# Supplementary Note: Side-Chain Preferences of a Nanobody Interface on a Spirochaetia Cofactor-Biosynthesis Domain

## The target and its site

The target is a dinitrogenase iron-molybdenum cofactor biosynthesis domain-containing protein from Spirochaetia; the sequence shown may be one domain of a longer protein. The binder is a nanobody, a single antibody domain that contacts its target through three loops (CDR1, CDR2 and CDR3) and nearby framework residues. Structures and outcomes alike are computed, not measured. Residues are numbered sequentially along each chain.

Target sequence: MLIAIPSDGESLDTSVCVSFGRAPFYCLYNTETKESRFLANSAADASGGAGIKAAQILVDNAIGTLITIRCGENAAKVLQNANVGLYKAIDLSVADNIDAFQNGKLPVLDKIHPGFHHGH

Starting nanobody sequence: QVQLQESGGGLVQAGGSLRLSCAASGITISTYMMAWYRQTPGKQRERIAIILTEGGTLYVDSVKGRFTISRDDAKNTMYLQMNSLIPEDTAVYYCNLRESGRLGGEEFWGRGTQVTVSS

Structure prediction before any mutation:
């Protein structure tokens, strides 16, 4: 299963990006191979609908779990329809969040932002 | 008293290999997230490789495919196998242990070992 986390950069010290749809990168971690890579987010510079575009990019990459600070309502619908689990990130690095998730320490993301918030 | 001791650093020609070790005493490493950091003069310390408590690994792109982080719980020791070394890998390398999944968790650092890659 692939875990995705919005990342401010490609450094392993990098914080989780506050913006899901406009994050410059996603850290992708494979729980089966136990390997990771960074995926550049082509939706980050979209004129509109960045959250929906980013959600589709993750679905196309066969992501099973998203760990994020927040997620817009329309993006969440795309992810949930594809059976992607949504979890709330903690205020630590990307790597810390992967480890916390694997140890069952992250809550489900249950507050989905309305679609009228444009991710500015 | 927790102590982390790095070893295996030194001078090596480009294309060569080194294996760094981080031996821990006063603590059992198997329940910690462990990492290697490196620092060049004038730059911030960079985390380059991570081994998670469940054994998964993460690497920055600049070392991926060349470096391998591992641990031996029986020897209470973490390793960094460094292959295909280039001059840009010249740095002081530090081992780090961090309590996983917890804000304000315990963190321990080694004293560092110098790696110098000549062209």

The site on the target combines a helix, from Val94 to Asn103, with strand residues Cys27, Tyr29 and Lys34 to Arg37, and loop residues around Leu12, Asp13 and Leu92. It offers apolar patches (Leu12, Ala95, Ile98) beside acidic side chains (Asp13, Asp96, Asp99).

In the starting model, binder CDR2 lies across the helix and the strand edge. Binder Arg47 forms a salt bridge with target Asp13, and binder Arg98 forms one with target Asp96. Each candidate below is compared with the parent, meaning the best design so far.

## The CDR2 rim, CDR1 and the apolar floor

The candidate E54A/Y59M is predicted to bind worse than the parent, which stays unchanged. In the parent, binder Glu54 hydrogen-bonds to target Lys34 through its backbone and to Gln102. Ala54 keeps only light contact there, and Met59, like Tyr59, sits loosely by Leu12. The lost hydrogen bonds may contribute, but the pair does not show which change is responsible.

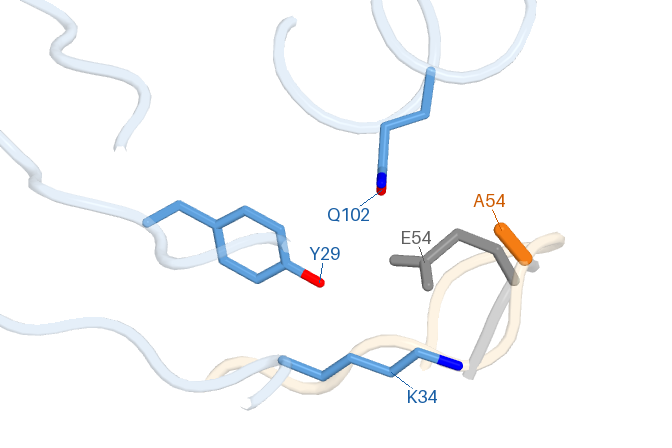
Close-up of E54A, with the old side chain in gray, the new one in orange and target residues Tyr29, Lys34 and Gln102 in blue. Only one of the repeated predictions is pictured each time, with dashes for its possible hydrogen bonds; the discussion ignores those that don't recur across predictions.

M33V/T57Q is predicted to be strongly damaging, and the parent is kept. Binder Met33, in CDR1, rests against target Ala95 and Asp96, while Thr57 pairs backbone to backbone with Lys34. The candidate is not placed confidently, so its own contacts cannot be read. One inference is that the shorter Val33 fills less of the space beside the helix.

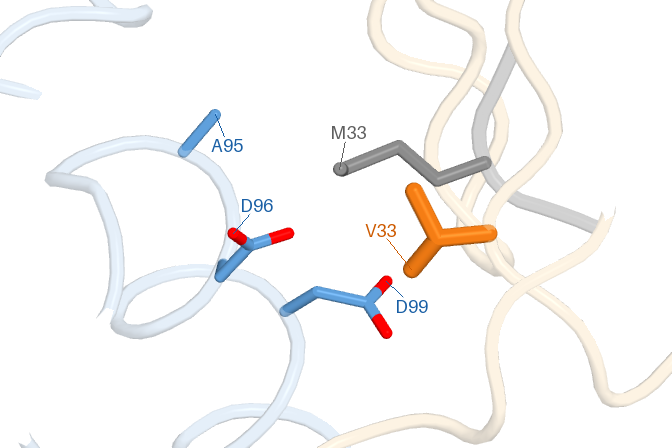
Close-up of M33V with target residues Ala95, Asp96 and Asp99.

For L52F/L58I, predicted affinity is far lower, and the parent again stands. Both changes fall on the apolar face of CDR2: Leu52 lies against target Tyr29, Ile98 and Asp99, and Leu58 against Leu12 and Ser36. The model gives no reliable placement for the new pair. Both replacements remain apolar, so lost polarity is not the issue; the larger, rigid ring of Phe52 may fit poorly.

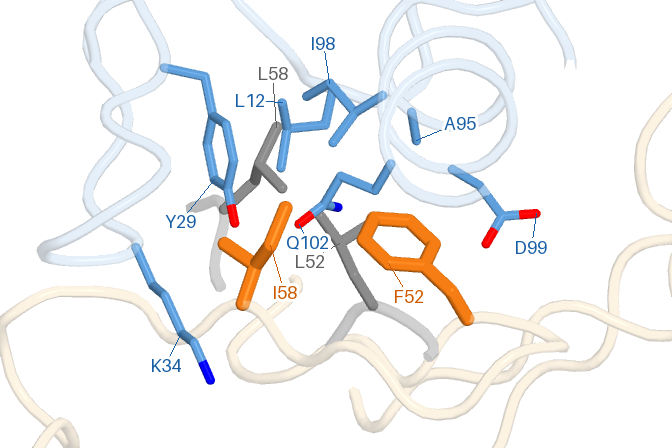
Close-up of L52F and L58I with target residues Leu12, Tyr29, Lys34, Ala95, Ile98, Asp99 and Gln102.

## The CDR3 tip and the CDR2 glycines

The candidate G56Y/L103I is computed to be highly unfavorable, leaving the parent in place. Binder Gly56 lies close to target Tyr29 and Lys34 without firm contact, and Leu103, in CDR3, covers Leu92. No trustworthy arrangement is predicted for the candidate. The bulk of Tyr56, where glycine has no side chain, may crowd the strand edge.

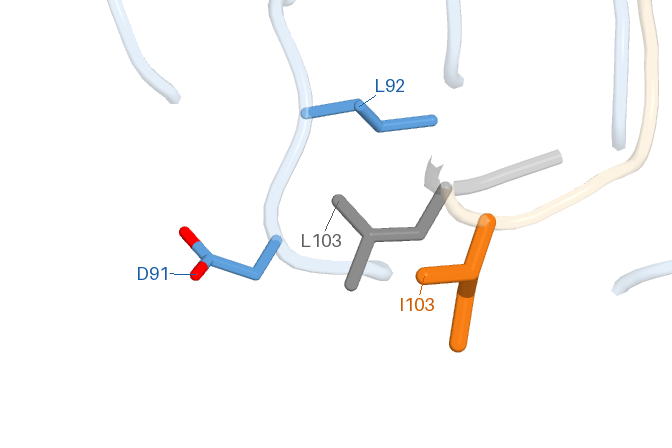
Close-up of L103I, laid onto the earlier design's pose, with target residues Asp91 and Leu92.

Y59M/L103A is computed to be favorable and becomes the new parent. Met59 keeps the light contact that Tyr59 had with target Leu12 and Ser36, while Ala103 only grazes Leu92. Elsewhere, binder Leu58 now rests on Ile98, and the backbone of Gly101 hydrogen-bonds to Asp96. Leu52 loses its contact with Tyr29, and Ser100 loses a hydrogen bond to Lys105. The smaller Ala103 may let CDR3 settle differently, though the two changes are not separated.

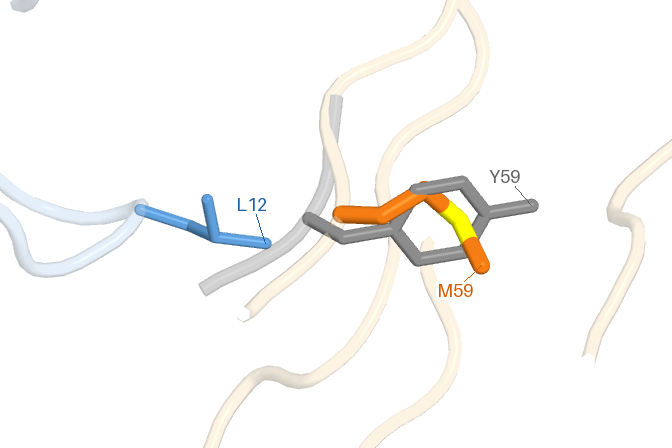
Close-up of Y59M with target residue Leu12.

With G55R/A103T, binding is predicted to be much worse, so this parent is retained. Binder Gly55 sits lightly beside target Lys34, and Ala103 beside Leu92. The candidate's position on the target is uncertain. Arg55 brings a second positive charge near Lys34, and repulsion between them is a plausible cost.

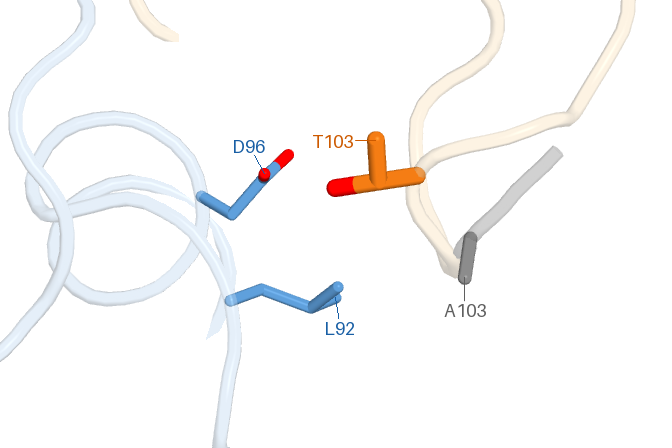
Close-up of A103T, laid onto the earlier design's pose, with target residues Leu92 and Asp96.

## The strand edge, CDR1 and the helix-facing threonine

T57S/L58R is predicted to be severely damaging, and the parent does not move. Binder Thr57 holds the strand edge through backbone hydrogen bonds to target Lys34 and Ser36 and a side-chain hydrogen bond to the backbone of Lys34. Leu58 covers Ile98. The new interface is not resolved with confidence, but a charged Arg58 is likely a poor match for apolar Ile98.

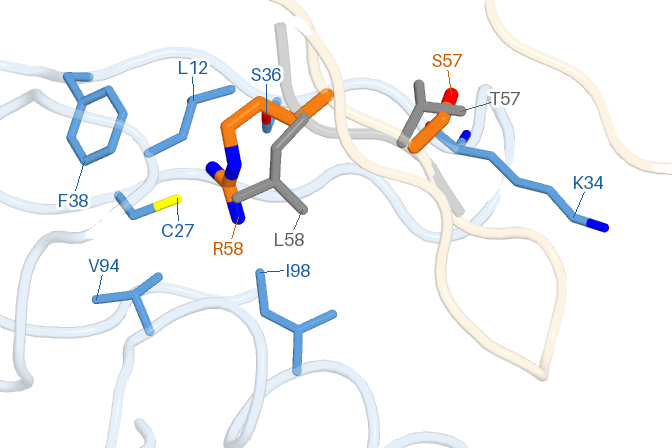
Close-up of L58R and T57S, laid onto the earlier design's pose, with target residues Leu12, Cys27, Lys34, Ser36, Phe38, Val94 and Ile98.

The candidate M33Q/R102Q has far lower predicted affinity and is not carried forward. Binder Met33 contacts target Ala95 in this parent, whereas Arg102 only brushes Leu92. The prediction does not settle on a pose. Exchanging apolar Met33 for polar Gln33 may weaken the fit against Ala95.

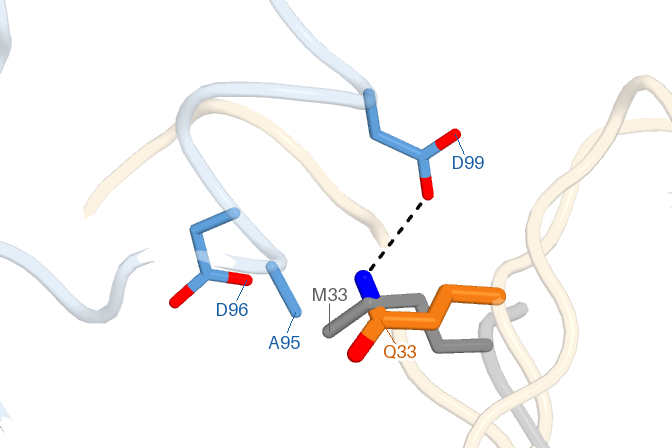
Close-up of M33Q with target residues Ala95, Asp96 and Asp99.

T53L/R102T is computed to be very unfavorable; the parent remains. Binder Thr53 hydrogen-bonds to target Asp99 through its backbone and to Asp99 and Asn103 through its side chain. How the candidate would sit is unclear. Leu53 has no polar group with which to replace those side-chain bonds, which may explain part of the loss.

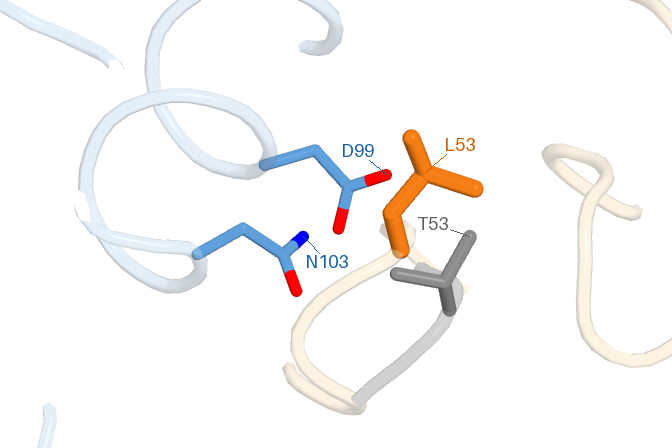
Close-up of T53L, laid onto the earlier design's pose, with target residues Asp99 and Asn103.

## The CDR2 floor and the CDR3 backbone

L58A/G101V is predicted to bind far worse, and the parent holds. Binder Leu58 meets target Ile98, and the backbone of Gly101 hydrogen-bonds to Asp96. The candidate has no dependable predicted pose. Ala58 offers less apolar surface to Ile98, a likely handicap, although Val101 could also be at fault.

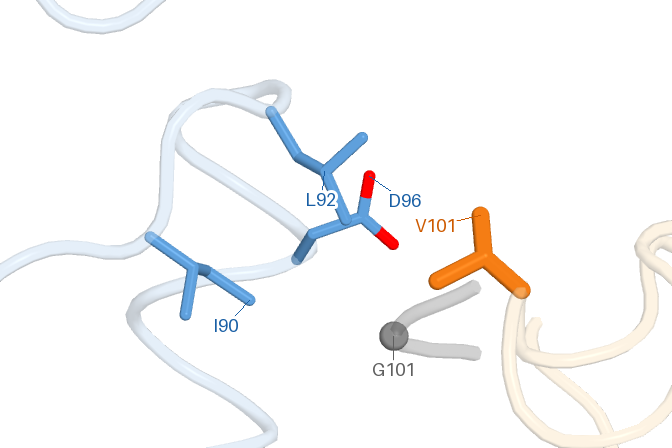
Close-up of G101V, laid onto the earlier design's pose, with target residues Ile90, Leu92 and Asp96.

I50T/G56R is predicted to be heavily damaging, so the parent is unchanged. Binder Ile50 rests on target Leu12, and Gly56 lies near Tyr29 and Lys34. The contacts of the new pair cannot be assigned reliably. Thr50 is smaller and more polar than isoleucine, so it may cover Leu12 less well.

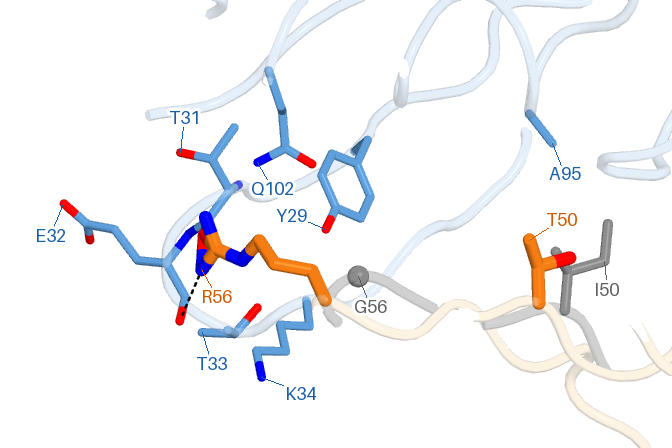
Close-up of G56R and I50T with target residues Tyr29, Thr31, Glu32, Thr33, Lys34, Ala95 and Gln102.

For G56N/L58H, the computed outcome is strongly unfavorable, and the parent stays. Gly56 again borders target Tyr29 and Lys34, and Leu58 covers Ile98. The model remains unsure where the candidate sits. His58 is more polar than leucine and probably suits Ile98 less well.

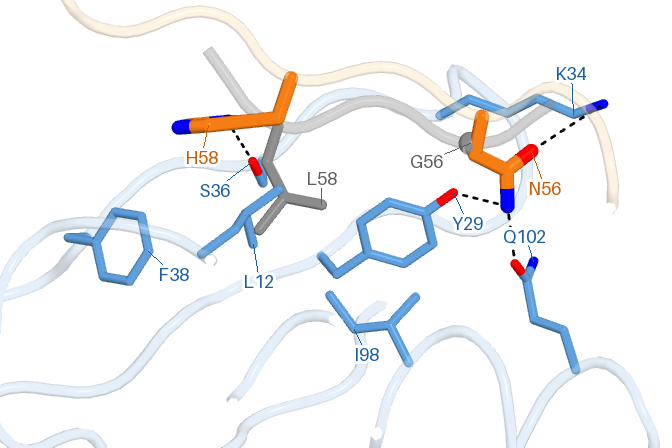
Close-up of L58H and G56N with target residues Leu12, Tyr29, Lys34, Ser36, Phe38, Ile98 and Gln102.

R98S/G101M is predicted to be greatly damaging and is set aside. Binder Arg98 loses its salt bridge with target Asp96, and Ser98 finds no lasting contact. Met101 gains contact with Ile90, Ala100 and Lys105, and Ser100 moves against Asp99, but the Gly101 backbone hydrogen bond to Asp96 disappears. Uncharged Ser98 cannot answer the charge of Asp96, and the added packing does not appear to compensate.

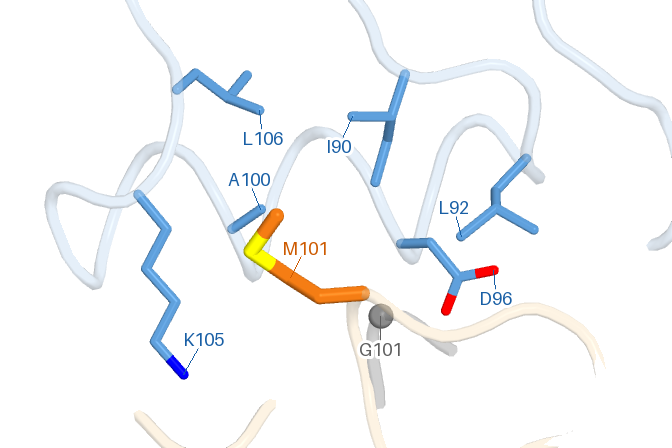
Close-up of G101M with target residues Ile90, Leu92, Asp96, Ala100, Lys105 and Leu106.

## The helix-facing side of CDR2

E54A/R102K is predicted to be advantageous and becomes the parent. Glu54 had a backbone hydrogen bond to target Lys34 and contact with Gln102; Ala54 keeps the Gln102 contact, and its backbone now bonds to Asp99. Lys102 retains the positive charge and slight touch on Leu92 that Arg102 had. The contacts do not fully explain the gain. E54A also occurs in the weaker E54A/Y59M, so its effect may depend on the surrounding sequence.

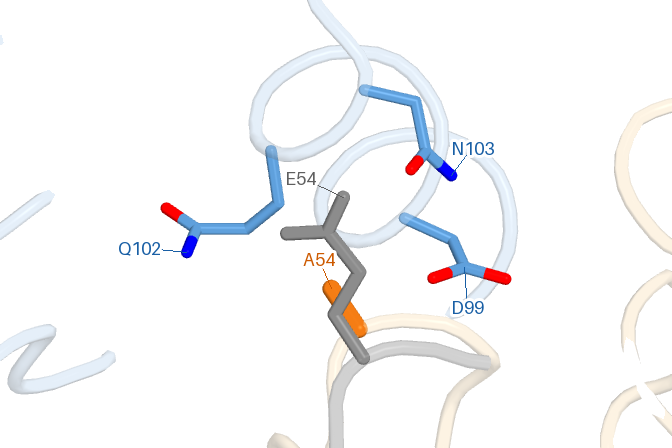
Close-up of E54A with target residues Asp99, Gln102 and Asn103.

T53R/L58Y is computed to be far less favorable than the parent, which is kept. Arg53 preserves the backbone hydrogen bond to target Asp99 and adds a salt bridge with it. Tyr58, however, leaves Ile98 for Ser11 and Leu12. Binder Arg47 no longer rests on Leu12, and Ala54 loses its contacts with Asp99 and Gln102. The bulk of Tyr58 may disturb the neighboring contacts, at a cost the new salt bridge does not offset.

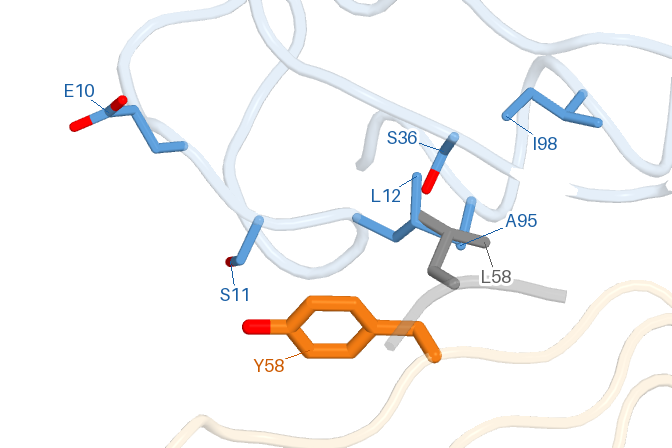
Close-up of L58Y with target residues Glu10, Ser11, Leu12, Ser36, Ala95 and Ile98.

With M33L/A54L, predicted affinity is higher, and the candidate becomes the parent. Leu33 shifts from target Ala95 to Asp99. Leu54 lies against Gln102 and Asn103, and its backbone bonds to Lys34 rather than Asp99. The larger apolar side chain at 54 probably covers more of the helix than alanine did, but the separate contribution of Leu33 is unknown.

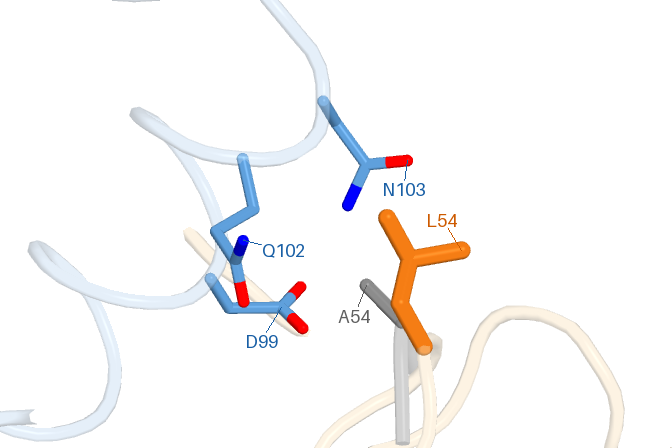
Close-up of A54L with target residues Asp99, Gln102 and Asn103.

## Leu58 and the CDR3 arginine

T53K/L58T is predicted to bind far worse, and the parent stays. It alters binder Thr53, with its hydrogen bonds to target Asp99 and Asn103, together with Leu58, which covers Ile98. The candidate cannot be positioned with confidence. Thr58 is smaller and more polar than leucine, which may leave Ile98 poorly covered.

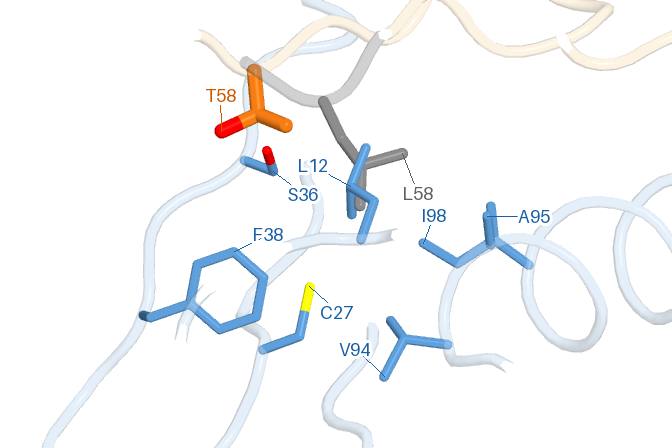
Close-up of L58T with target residues Leu12, Cys27, Ser36, Phe38, Val94, Ala95 and Ile98.

M59T/R98Y is predicted to be profoundly damaging, and the parent is retained. Thr59 keeps the same loose contact with target Leu12 and Ser36. Tyr98 lies lightly near Ser93, Ala95 and Asp96, without the salt bridge that Arg98 makes. Ile50 and Leu58 gain contact with Ala95, while Leu54 loses Asn103. Loss of the charge pairing with Asp96 is the likeliest contributor.

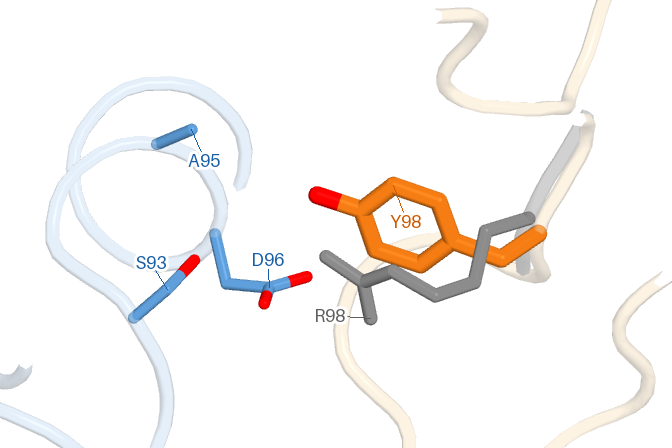
Close-up of R98Y with target residues Ser93, Ala95 and Asp96.

## The best design

The best design overall is the parent established by M33L/A54L. It is predicted to bind far better than the starting nanobody, from which it differs by M33L, E54L, Y59M, R102K and L103A.

Final nanobody sequence: QVQLQESGGGLVQAGGSLRLSCAASGITISTYLMAWYRQTPGKQRERIAIILTLGGTLMVDSVKGRFTISRDDAKNTMYLQMNSLIPEDTAVYYCNLRESGKAGGEEFWGRGTQVTVSS

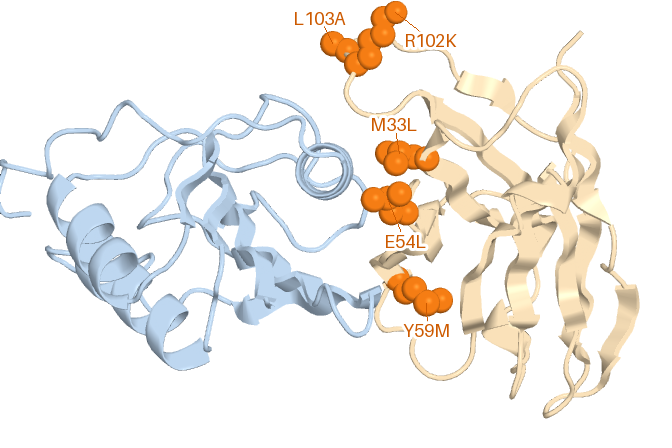
The whole final complex, with the target in pale blue, the binder in pale orange and the side chains that differ from the start as orange spheres.

## What this target wants from a binder

The predictions favor an apolar CDR2 floor. Binder Leu58 should stay leucine over target Ile98: isoleucine, arginine, alanine, histidine, tyrosine and threonine all appear in strongly unfavorable candidates, though always beside another change. Ile50 over Leu12 and Leu52 near Ile98 also look worth keeping, on thinner evidence. At position 33, leucine or methionine is favored over valine or glutamine.

Facing the helix, Thr53 suits Asp99 and Asn103 through hydrogen bonding. Leucine, arginine and lysine there all occur in failing pairs, so adding positive charge near Asp99 is not a dependable gain. At position 54, leucine belongs to the best design and gives apolar cover beside Gln102 and Asn103.

Along the strand edge, Thr57 is best preserved for its bonds to Lys34 and Ser36. Gly55 and Gly56 are best left without side chains, as every replacement tried there belongs to a strongly unfavorable pair. Position 59 touches the target only lightly, and methionine is acceptable in the best design.

In CDR3, Arg98 should keep its positive charge for Asp96, and Gly101 its backbone contact with the same residue. Position 102 carries little direct contact; lysine is compatible with the best design. At 103, small alanine is favored, while isoleucine and threonine appear only in failing pairs.

Because the changes were made in pairs, these are preferences rather than isolated effects. The main things to avoid are polar or charged side chains over Ile98, bulk at the CDR2 glycines, and loss of the positive charge facing Asp96.